# Substitutions in an antibody Fv modelled against LOB domain-containing protein 3

The chosen site on LOB domain-containing protein 3, from Pentapetalae, posed a mixed chemical problem. One part was rich in long, flexible, positively charged arginines, while another consisted of short helices joined by a turn with exposed backbone. An antibody Fv had to accommodate both surfaces at once. All structures were computed, and every gain, loss or retention of binding was likewise a prediction rather than a measurement.

Target sequence, possibly a single domain of the protein: MGLQSVSRGRTHQPCAACRMLRRRCDSSCILAPYFPCDEMDKFAKVHNVFGASNVIKMIQIVEERNREDAVKALVYEATARIRDPVYGSTGAICQLQKMVQELKMQL

Starting Fv: VH: EVQLLESGGGLVQPGGSLRLSCAASGFTFDDTLMAWVRQAPGKGLEWVSRILLDGSFIHYADSVKGRFTISRDNSKNTLYLQMNSLRAEDTAVYYCAGDVDDDDDDDDLYEGPVLFHWGQGTLVTVSS VL: DIQMTQSPSSLSASVGDRVTITCRASQSISDYLAWYQQKPGKAPKLLIYKASTLHTGVPSRFSGSGSGTEFSLTISGLQPDDFATYYCQQTDMLVWTFGQGTKVEIK

The two are predicted to dock like this:
């Protein structure tokens, strides 16, 4: 009850992604399971590095059961690029490609 | 009905500081994304900074990062831009802009941040 | 960063003409694109968002189209009030970028 006292007039808050994208967030939102409303920094990283349309595409092409791991990979890559924009993107792209390949082999 | 009014522009020497203000009225300010966009004389538009809602998410263009600070006071419906270590290339008209659509039509979905309202701008001139 | 390239840089047209301005993005931005009109000495004014949605109060002679990397703004039946510079803007990335502008002049 204390956690809900601030949200009385807003029972369904948009997820972090939809809040940053300033769009309606409904029960079919593909981003909501992976970017809860209190994790704005998480979405900001992938948004900054990949752009919203590419994040959505990358999640869409993965089967639902593997999407959490795919999002982890995207966040890792984005974090590496922010930390080391010259070398991080090179090394982290290779790691992301390996992670996607490993996920595909588990199918 | 929506109004954004910038102030605080002027002439300043390189290395100086200015603080811009944007007074907002006619909409629910604390529910908005607010931004600063600048335009050098005779040039195009350049995004400077944005701030969401209560100030929890702030982003800057690389050209101003570390020198400029965006902030907001939701109790005063005011957006700020503190500009330090000013340089000649910072010379521009600075616009305050916000993403609130005060239209009651529910068919107007938010689909990406959209700068629905702009102030008239305030001129900052950085010159020796 | 996403580069937005407008074409043409300027054009001259007569009242009543149909004019088309194009905007190209350096990578796919889906439909996260807005068009602004700016008259000399005035602030920009939103015309179109989400590539094709006309903002309230904007005359129906303005229309937008496109997705991905190629976008167009069309003015059907150019009026004297339409002399202005037009800018496209992408909001797919956290770093927002504008096209360089297209100046529309009456001949």
């Amino acid at each position: 009850m204390g956690l809900q006292s601030v949200s009385r007039g807003r029972t369904h808050q948009p997820c972090a992604a939809c809040r940053m994208l300033r769009r309606r967030c409904d029960s079919s939102c593909i981003l909501a399971p992976y970017f809860p409303c209190d994790e704005m920094d998480k979405f900001a990283k992938v948004h900054n590095v990949f752009g919203a349309s590419n994040v959505i595409k990358m999640i869409q092409i993965v089967e639902e059961r593997n999407r959490e791991d795919a999002v982890k990979a995207l966040v890792y890559e984005a974090t590496a690029r922010i930390r080391d924009p010259v070398y991080g993107s090179t090394g982290a792209i290779c790691q992301l490609q390996k992670m996607v390949q490993e996920l595909k082999m588990q199918l | 009905e929506v109004q954004l009014l910038e102030s605080g522009g002027g002439l300043v020497q390189p290395g100086g500081s200015l603080r811009l203000s944007c007074a907002a009225s006619g909409f629910t300010f604390d529910d908005t994304l607010m931004a600063w966009v600048r335009q050098a004389p005779g040039k195009g538009l350049e995004w400077v900074s944005r701030i969401l809602l209560d100030g929890s998410f702030i982003h800057y263009a690389d050209s101003v990062k570390g020198r400029f600070t965006i902030s907001r006071d939701n109790s005063k419906n005011t957006l700020y831009l503190q500009m330090n270590s000013l340089r000649a290339e910072d010379t521009a008209v600075y616009y305050c802009a916000g993403d609130v659509d005060d239209d009651d039509d529910d068919d107007d979905l938010y689909e990406g941040p959209v700068l629905f309202h702009w102030g008239q701008g305030t001129l900052v001139t950085v010159s020796s | 960063d996403i580069q937005m390239t407008q074409s043409p840089s300027s054009l001259s047209a007569s009242v009543g003409d149909r004019v088309t301005i194009t905007c190209r993005a350096s990578q796919s931005i889906s439909d996260y694109l807005a068009w602004y009109q700016q008259k000399p000495g005035k602030a920009p004014k939103l015309l179109i968002y989400k590539a094709s949605t006309l903002h309230t109060g904007v005359p129906s002679r303005f229309s937008g189209s496109g997705s991905g990397t190629e976008f167009s703004l069309t003015i059907s039946g150019l009026q004297p009030d339409d002399f202005a510079t037009y800018y496209c803007q992408q909001t797919d990335m956290l770093v927002w970028t504008f096209g360089q502008g297209t100046k529309v002049e009456i001949k």

The prefixes H: and L: mark the binder's heavy and light chains, and unprefixed residues belong to the target. Numbering is sequential along each chain. Each variant was built on and compared with the template, meaning the best design up to that point.

In the starting model, H:D99 formed a salt bridge with R22, while H:L52 and H:F57 lay against M20 and M40, respectively. CDR-L3 addressed the stretch from A44 to S53.

## 1. L:D92H and L:M93H

Predicted binding of the target after L:D92H and L:M93H deteriorated. In the template, L:D92 hydrogen bonded through its backbone to H47 and A52 and also bonded to S53, while L:M93 rested on F50 and G51. The variant could not be placed reliably, so its contacts were unknown. Adjacent imidazole rings may have fitted this turn poorly, but neither substitution could be blamed individually.

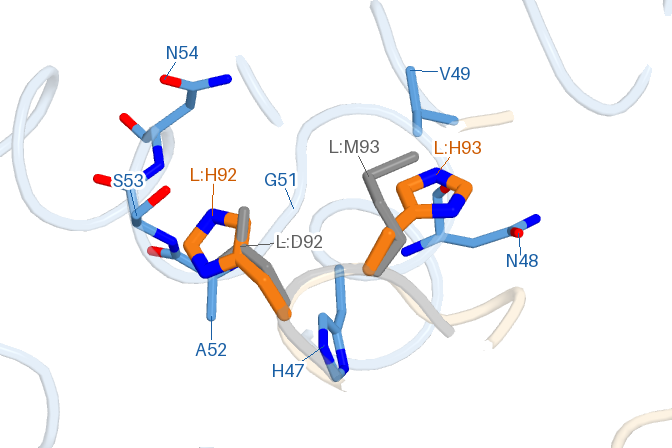
L:D92H and L:M93H near H47, G51, A52 and S53, with the variant laid onto the earlier pose, old side chains in gray, new ones in orange and target residues in blue. The close-ups each come from a single predicted structure, whose polar contacts are dashed; the text goes by what most predictions agree on, which may be fewer bonds.

## 2. H:L53V and L:L94P

Relative to the template, H:L53V with L:L94P greatly improved predicted binding. In CDR-H2, valine only grazed R19 and R22, as leucine had. In CDR-L3, proline retained contact with H47 and N48 but no longer reached A44. Elsewhere, H:H59 gained a hydrogen bond to N48 and H:E111 a salt bridge with R24. Proline restricts the backbone and may have steadied the loop, although its contribution was not isolated. Both substitutions entered the template.

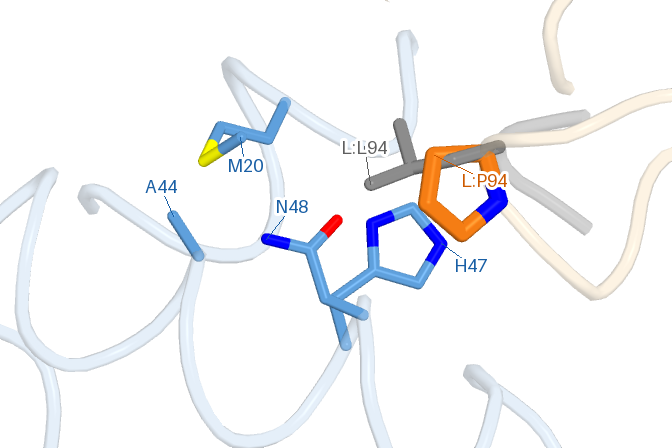
L:L94P with M20, A44, H47 and N48.

## 3. H:D101E, H:D104Y and L:D92N

The substitutions H:D101E, H:D104Y and L:D92N were made together, and the computed outcome was a steep decline. The replaced CDR-H3 aspartates had made no persistent contact with the target, whereas L:D92 had been closely engaged with H47 and G51 to S53. No dependable pose emerged for the variant. Suspicion therefore fell on position L:92, where asparagine preserved the size but removed the charge, though an effect on CDR-H3 conformation remained possible.

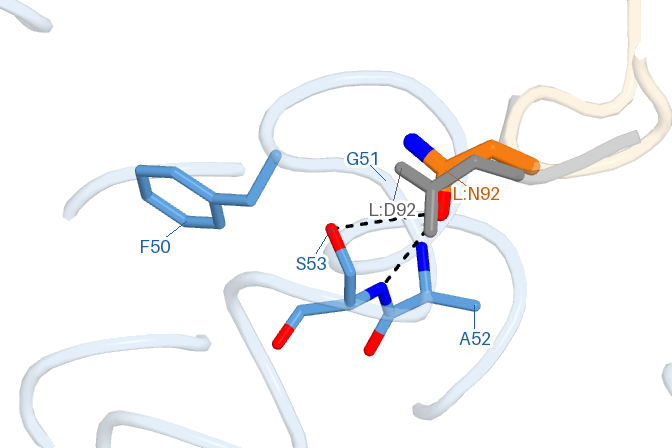
L:D92N with F50, G51, A52 and S53.

## 4. H:F57Y

Modelled binding after H:F57Y improved. The CDR-H2 phenylalanine had contacted M20, M40, D41 and A44. Tyrosine stayed on M20 and A44 but exchanged the others for H47, to which it also hydrogen bonded. L:Q27 gained a bond to the F50 backbone, and the H:E111 salt bridge with R24 disappeared. As the only substitution, tyrosine accounted for the gain, probably because a hydroxylated ring suited a nonpolar patch bordered by polar residues. It was carried forward.

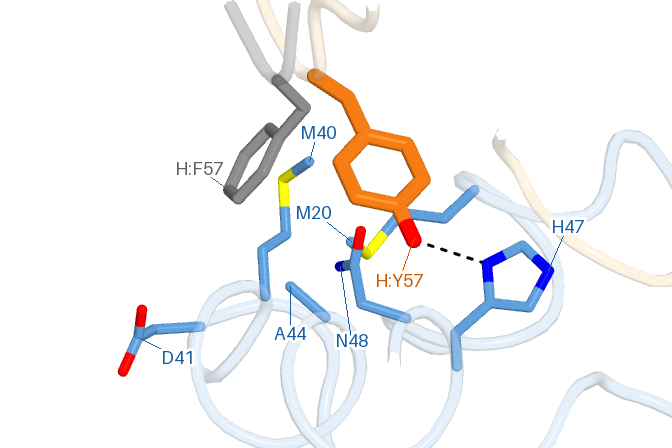
H:F57Y with M20, M40, D41, A44, H47 and N48.

## 5. H:D103F and H:D106S

The H:D103F, H:D106S variant did essentially nothing to predicted binding. H:D103 had lacked a stable partner, and phenylalanine merely brushed R22. Position H:106 traded a marginal contact with Q4 for one with R10. These CDR-H3 charges appeared dispensable despite the basic target surface, presumably because neither had been paired. The template was retained.

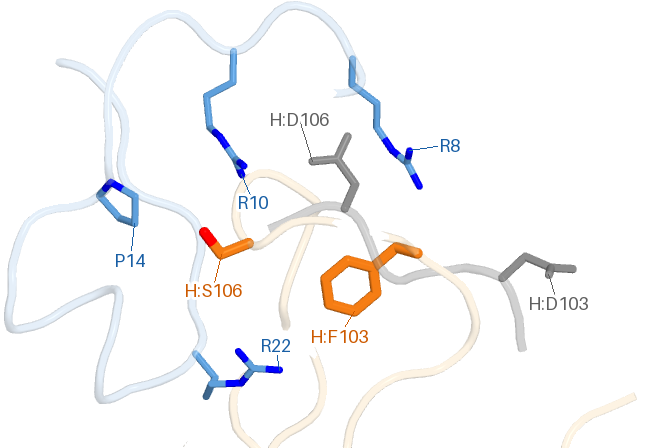
H:D106S and H:D103F with R8, R10, P14 and R22, the old binder laid onto the new pose.

## 6. H:V53D and L:S30G

The binder received H:V53D and L:S30G, and the predicted result was an improvement. Valine had scarcely reached R22, whereas aspartate formed salt bridges with R19 and R22. In CDR-L1, a glancing contact between serine and S53 became a hydrogen bond from the glycine backbone, while L:Q27 lost its bond to F50. Charge complementarity and a closer backbone approach were both plausible contributors. The pair was adopted.

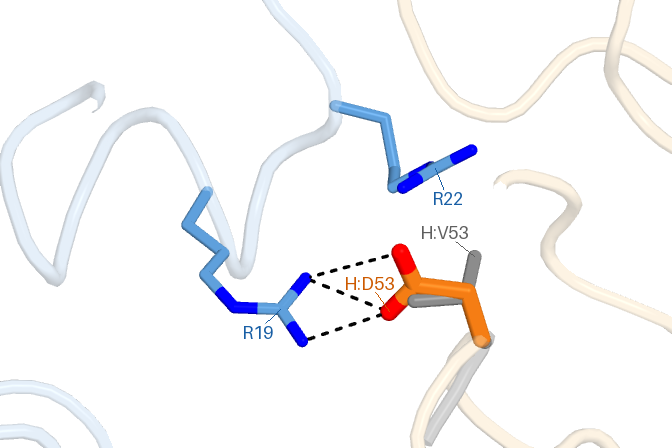
H:V53D with R19 and R22.

## 7. H:H59T, H:Y110E and L:P94T

Computed binding after H:H59T, H:Y110E and L:P94T deteriorated sharply. H:Y110 had lain along R22 and R23 and made a backbone-to-backbone hydrogen bond with R24, but glutamate only skimmed R23 and R24. The shorter H:T59 lost the bond to N48, while L:T94 kept the contacts of proline. H:Y57 also disengaged from H47, and L:M93 from G51.

An aromatic ring can cover an arginine side chain in a way that a carboxylate cannot, which may explain part of the loss, although the substitutions were not separated.

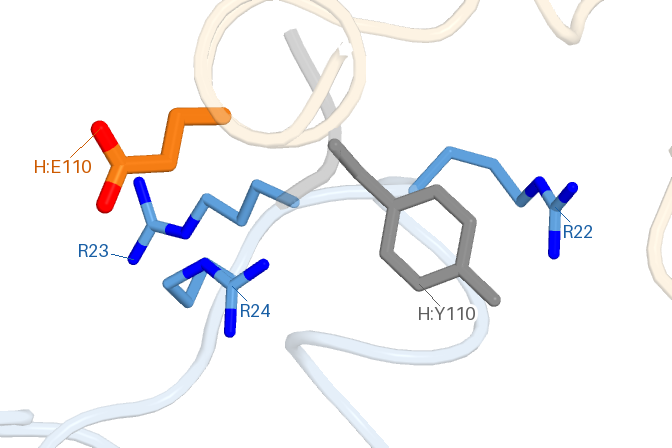
H:Y110E with R22, R23 and R24.

## 8. L:D92T, L:M93H and L:P94Y

Rewriting CDR-L3 with L:D92T, L:M93H and L:P94Y strongly reduced predicted binding. Threonine preserved the hydrogen bonds of aspartate but not its packing against G51 to S53. L:H93 left G51 and L:Y94 left H47, and both bonded to N48. L:G30 lost its bond to S53, while H:Y110 gained contact with R10 and H:E111 paired with R24. Hydrogen bonding thus remained extensive, suggesting that close fit to the turn, or the L:92 charge, also mattered.

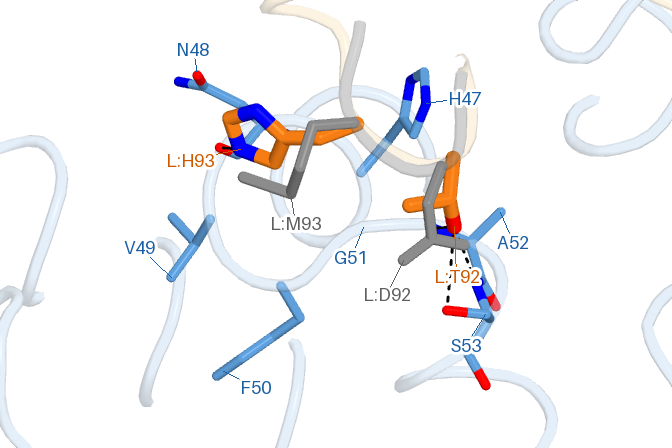
L:D92T and L:M93H with H47, N48, G51, A52 and S53.

## 9. H:L52Y, H:D53Y and L:M93L

Introducing H:L52Y, H:D53Y and L:M93L produced no appreciable change in modelled binding. Position H:52 moved from R19 to M20 and M40, and L:L93 sat on G51 as methionine had. H:Y53 gave up the salt bridges with R19 and R22, while H:D54 lost its pairing with R19 and H:L33 its contact with R22. H:Y57 redirected its hydrogen bonding from H47 to D41 and reached M40. Added packing on the methionines may have offset the lost ion pairs. The template was unchanged.

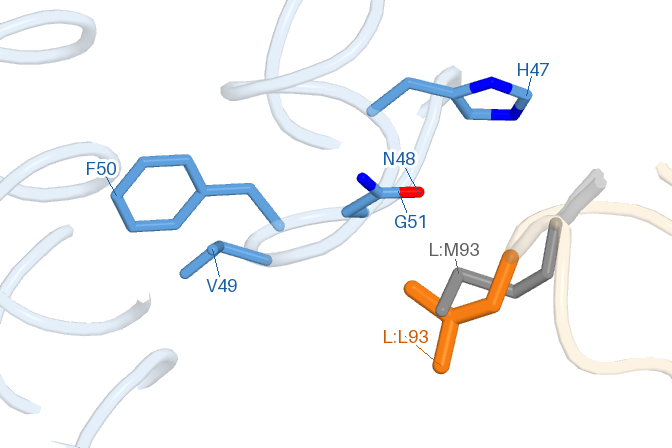
L:M93L with H47, N48, V49, F50 and G51.

## 10. H:L109Y, H:P113G and L:M93K

Expected binding after H:L109Y, H:P113G and L:M93K improved. H:L109 had only approached R24, whereas tyrosine spread over H12, R24, C25 and D26. H:P113 had rested on R22, and glycine, which has the amide hydrogen that proline lacks, made a backbone-to-backbone bond with that residue. L:K93 kept the G51 contact, added F50 and bonded to the V49 backbone. Nearby, H:D108 engaged R10 and H:Y110 reached P14. CDR-H3 appeared to seat more fully, though credit could not be apportioned, and all three substitutions were kept.

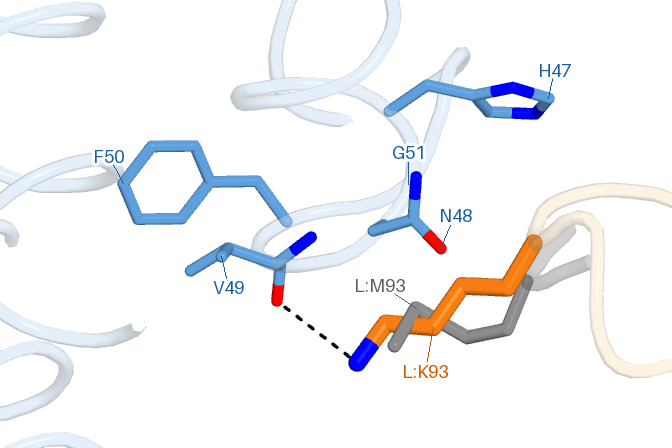
L:M93K with H47, N48, V49, F50 and G51.

## 11. H:Y109I

The H:Y109I substitution had essentially no effect on predicted binding. Isoleucine relinquished the contacts with H12 and R24 to D26, retaining only a faint approach to R10. The broad footprint of tyrosine was therefore apparently unnecessary, and the preceding gain more likely involved H:G113 or L:K93. Tyrosine remained in the template.

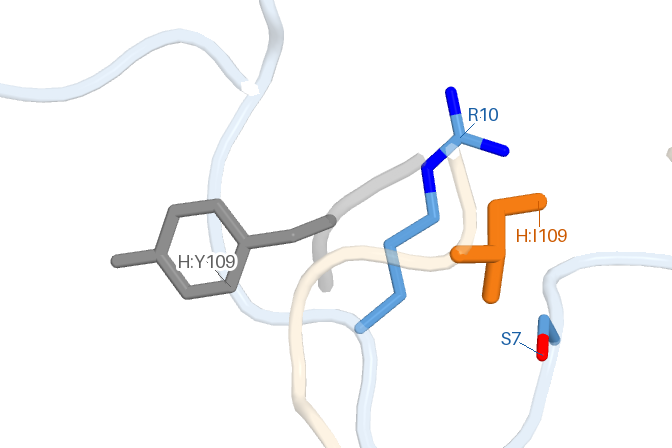
H:Y109I with S7 and R10, the old binder laid onto the new pose.

## 12. H:Y109E and L:D92L

With H:Y109E and L:D92L, the computed outcome was a large decline. Leucine kept the backbone bond to H47 and the contact with G51 but lost the bonds to A52 and S53. Glutamate made only a fringe contact with R24. The pose shifted, separating H:D108 from R10 and H:Y110 from P14. Because isoleucine had been tolerated at H:109, the nonpolar residue at L:92 was the likelier cause, although a penalty from glutamate was not excluded.

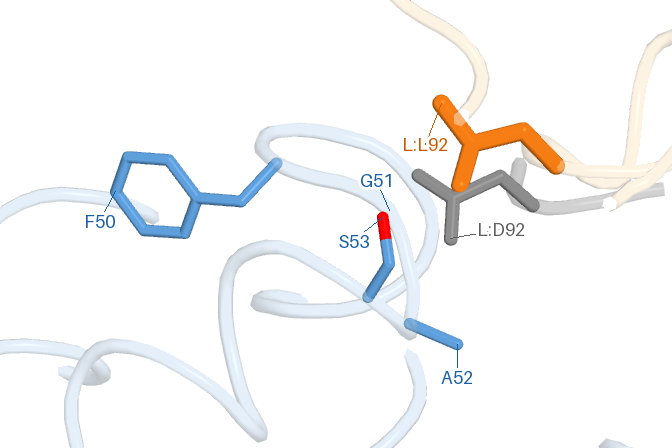
L:D92L with F50, G51, A52 and S53.

## 13. H:Y57H and L:D92N

Predicted binding after H:Y57H and L:D92N deteriorated. Histidine stayed on M20 but left A44 and H47, contacting M40 and bonding to D41 instead. Asparagine preserved the bonds to H47 and to the A52 and S53 backbone but lost the bond to the S53 side chain and the packing there. The binder shifted, and H:H59 parted from N48 and H:D108 from R10. Even a close analogue seemed not to replace L:D92, though the smaller ring at H:57 could also have contributed.

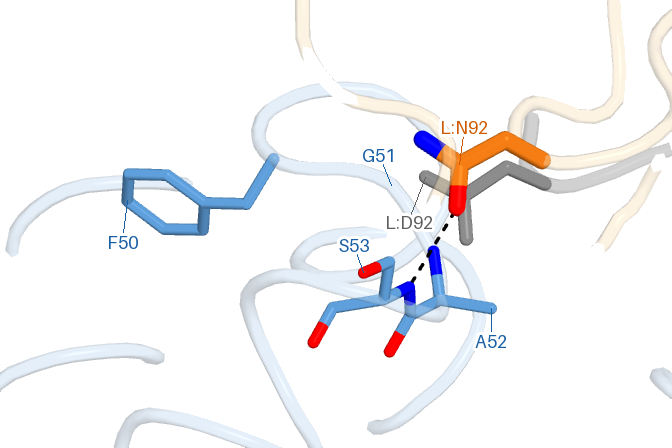
L:D92N with F50, G51, A52 and S53.

## 14. H:H59Y and H:D108N

Relative to the template, H:H59Y with H:D108N left modelled binding about the same. Tyrosine lost the hydrogen bond to N48 and lay loosely near M20, A44 and N48. Asparagine abandoned R10 and T11 for R24, which H:Y109 released. H:Y57 again turned from H47 toward M40 and D41. The original bonds at H:59 and H:108 thus appeared replaceable, and the template was retained.

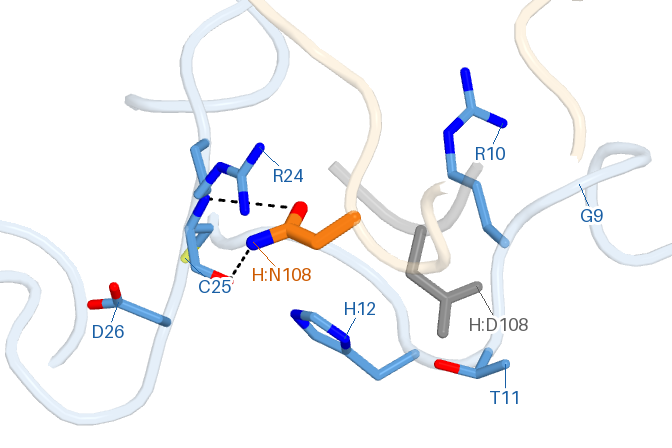
H:D108N with R10, T11, H12, R24 and D26.

## Final design and preferences of the site

The best design was variant 10, which had a confidently modelled interface and was predicted to bind far better than the starting Fv. Relative to the start, it carried H:L53D, H:F57Y, H:L109Y, H:P113G, L:S30G, L:M93K and L:L94P.

Final Fv: VH: EVQLLESGGGLVQPGGSLRLSCAASGFTFDDTLMAWVRQAPGKGLEWVSRILDDGSYIHYADSVKGRFTISRDNSKNTLYLQMNSLRAEDTAVYYCAGDVDDDDDDDDYYEGGVLFHWGQGTLVTVSS VL: DIQMTQSPSSLSASVGDRVTITCRASQSIGDYLAWYQQKPGKAPKLLIYKASTLHTGVPSRFSGSGSGTEFSLTISGLQPDDFATYYCQQTDKPVWTFGQGTKVEIK

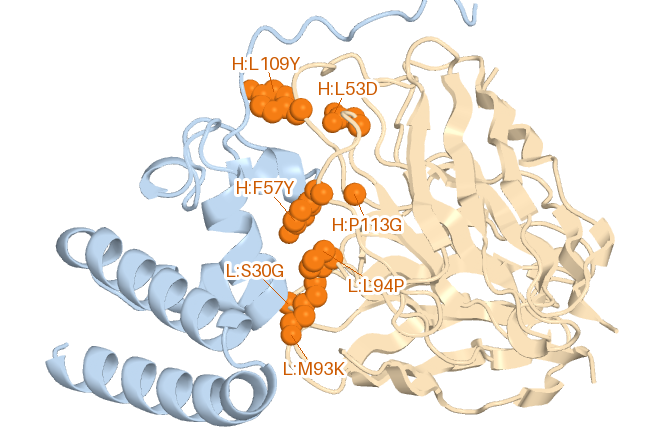
The whole final complex, with the target in pale blue, the binder in pale orange and side chains that differ from the start as orange spheres.

At the turn from H47 to S53, the predictions favored a small, closely fitted aspartate at L:92. Every variant that replaced it fared worse, although each carried other substitutions. The preferred surroundings were proline at L:94, glycine at L:30 and lysine at L:93, all introduced in combinations. On the patch around M20 and A44, tyrosine at H:57 gave the only gain isolated to one substitution, and its hydrogen bond could apparently go to either H47 or D41.

On the basic surface, the models favored placed carboxylates combined with aromatic and backbone contacts. H:D31 paired with R10, H:D53 and H:D54 with R19, and H:D53 and H:D99 with R22, although the H:53 charge could be exchanged alongside other changes. H:Y110 covered the neighboring arginines, while H:G112 and H:G113 bonded to the R22 backbone. Positions H:103, H:106, H:108 and H:109 tolerated the uncharged replacements tried. The predictions argued against replacing L:D92, rebuilding CDR-L3 with bulky rings, or trading H:Y110 for an acid merely because the target is basic.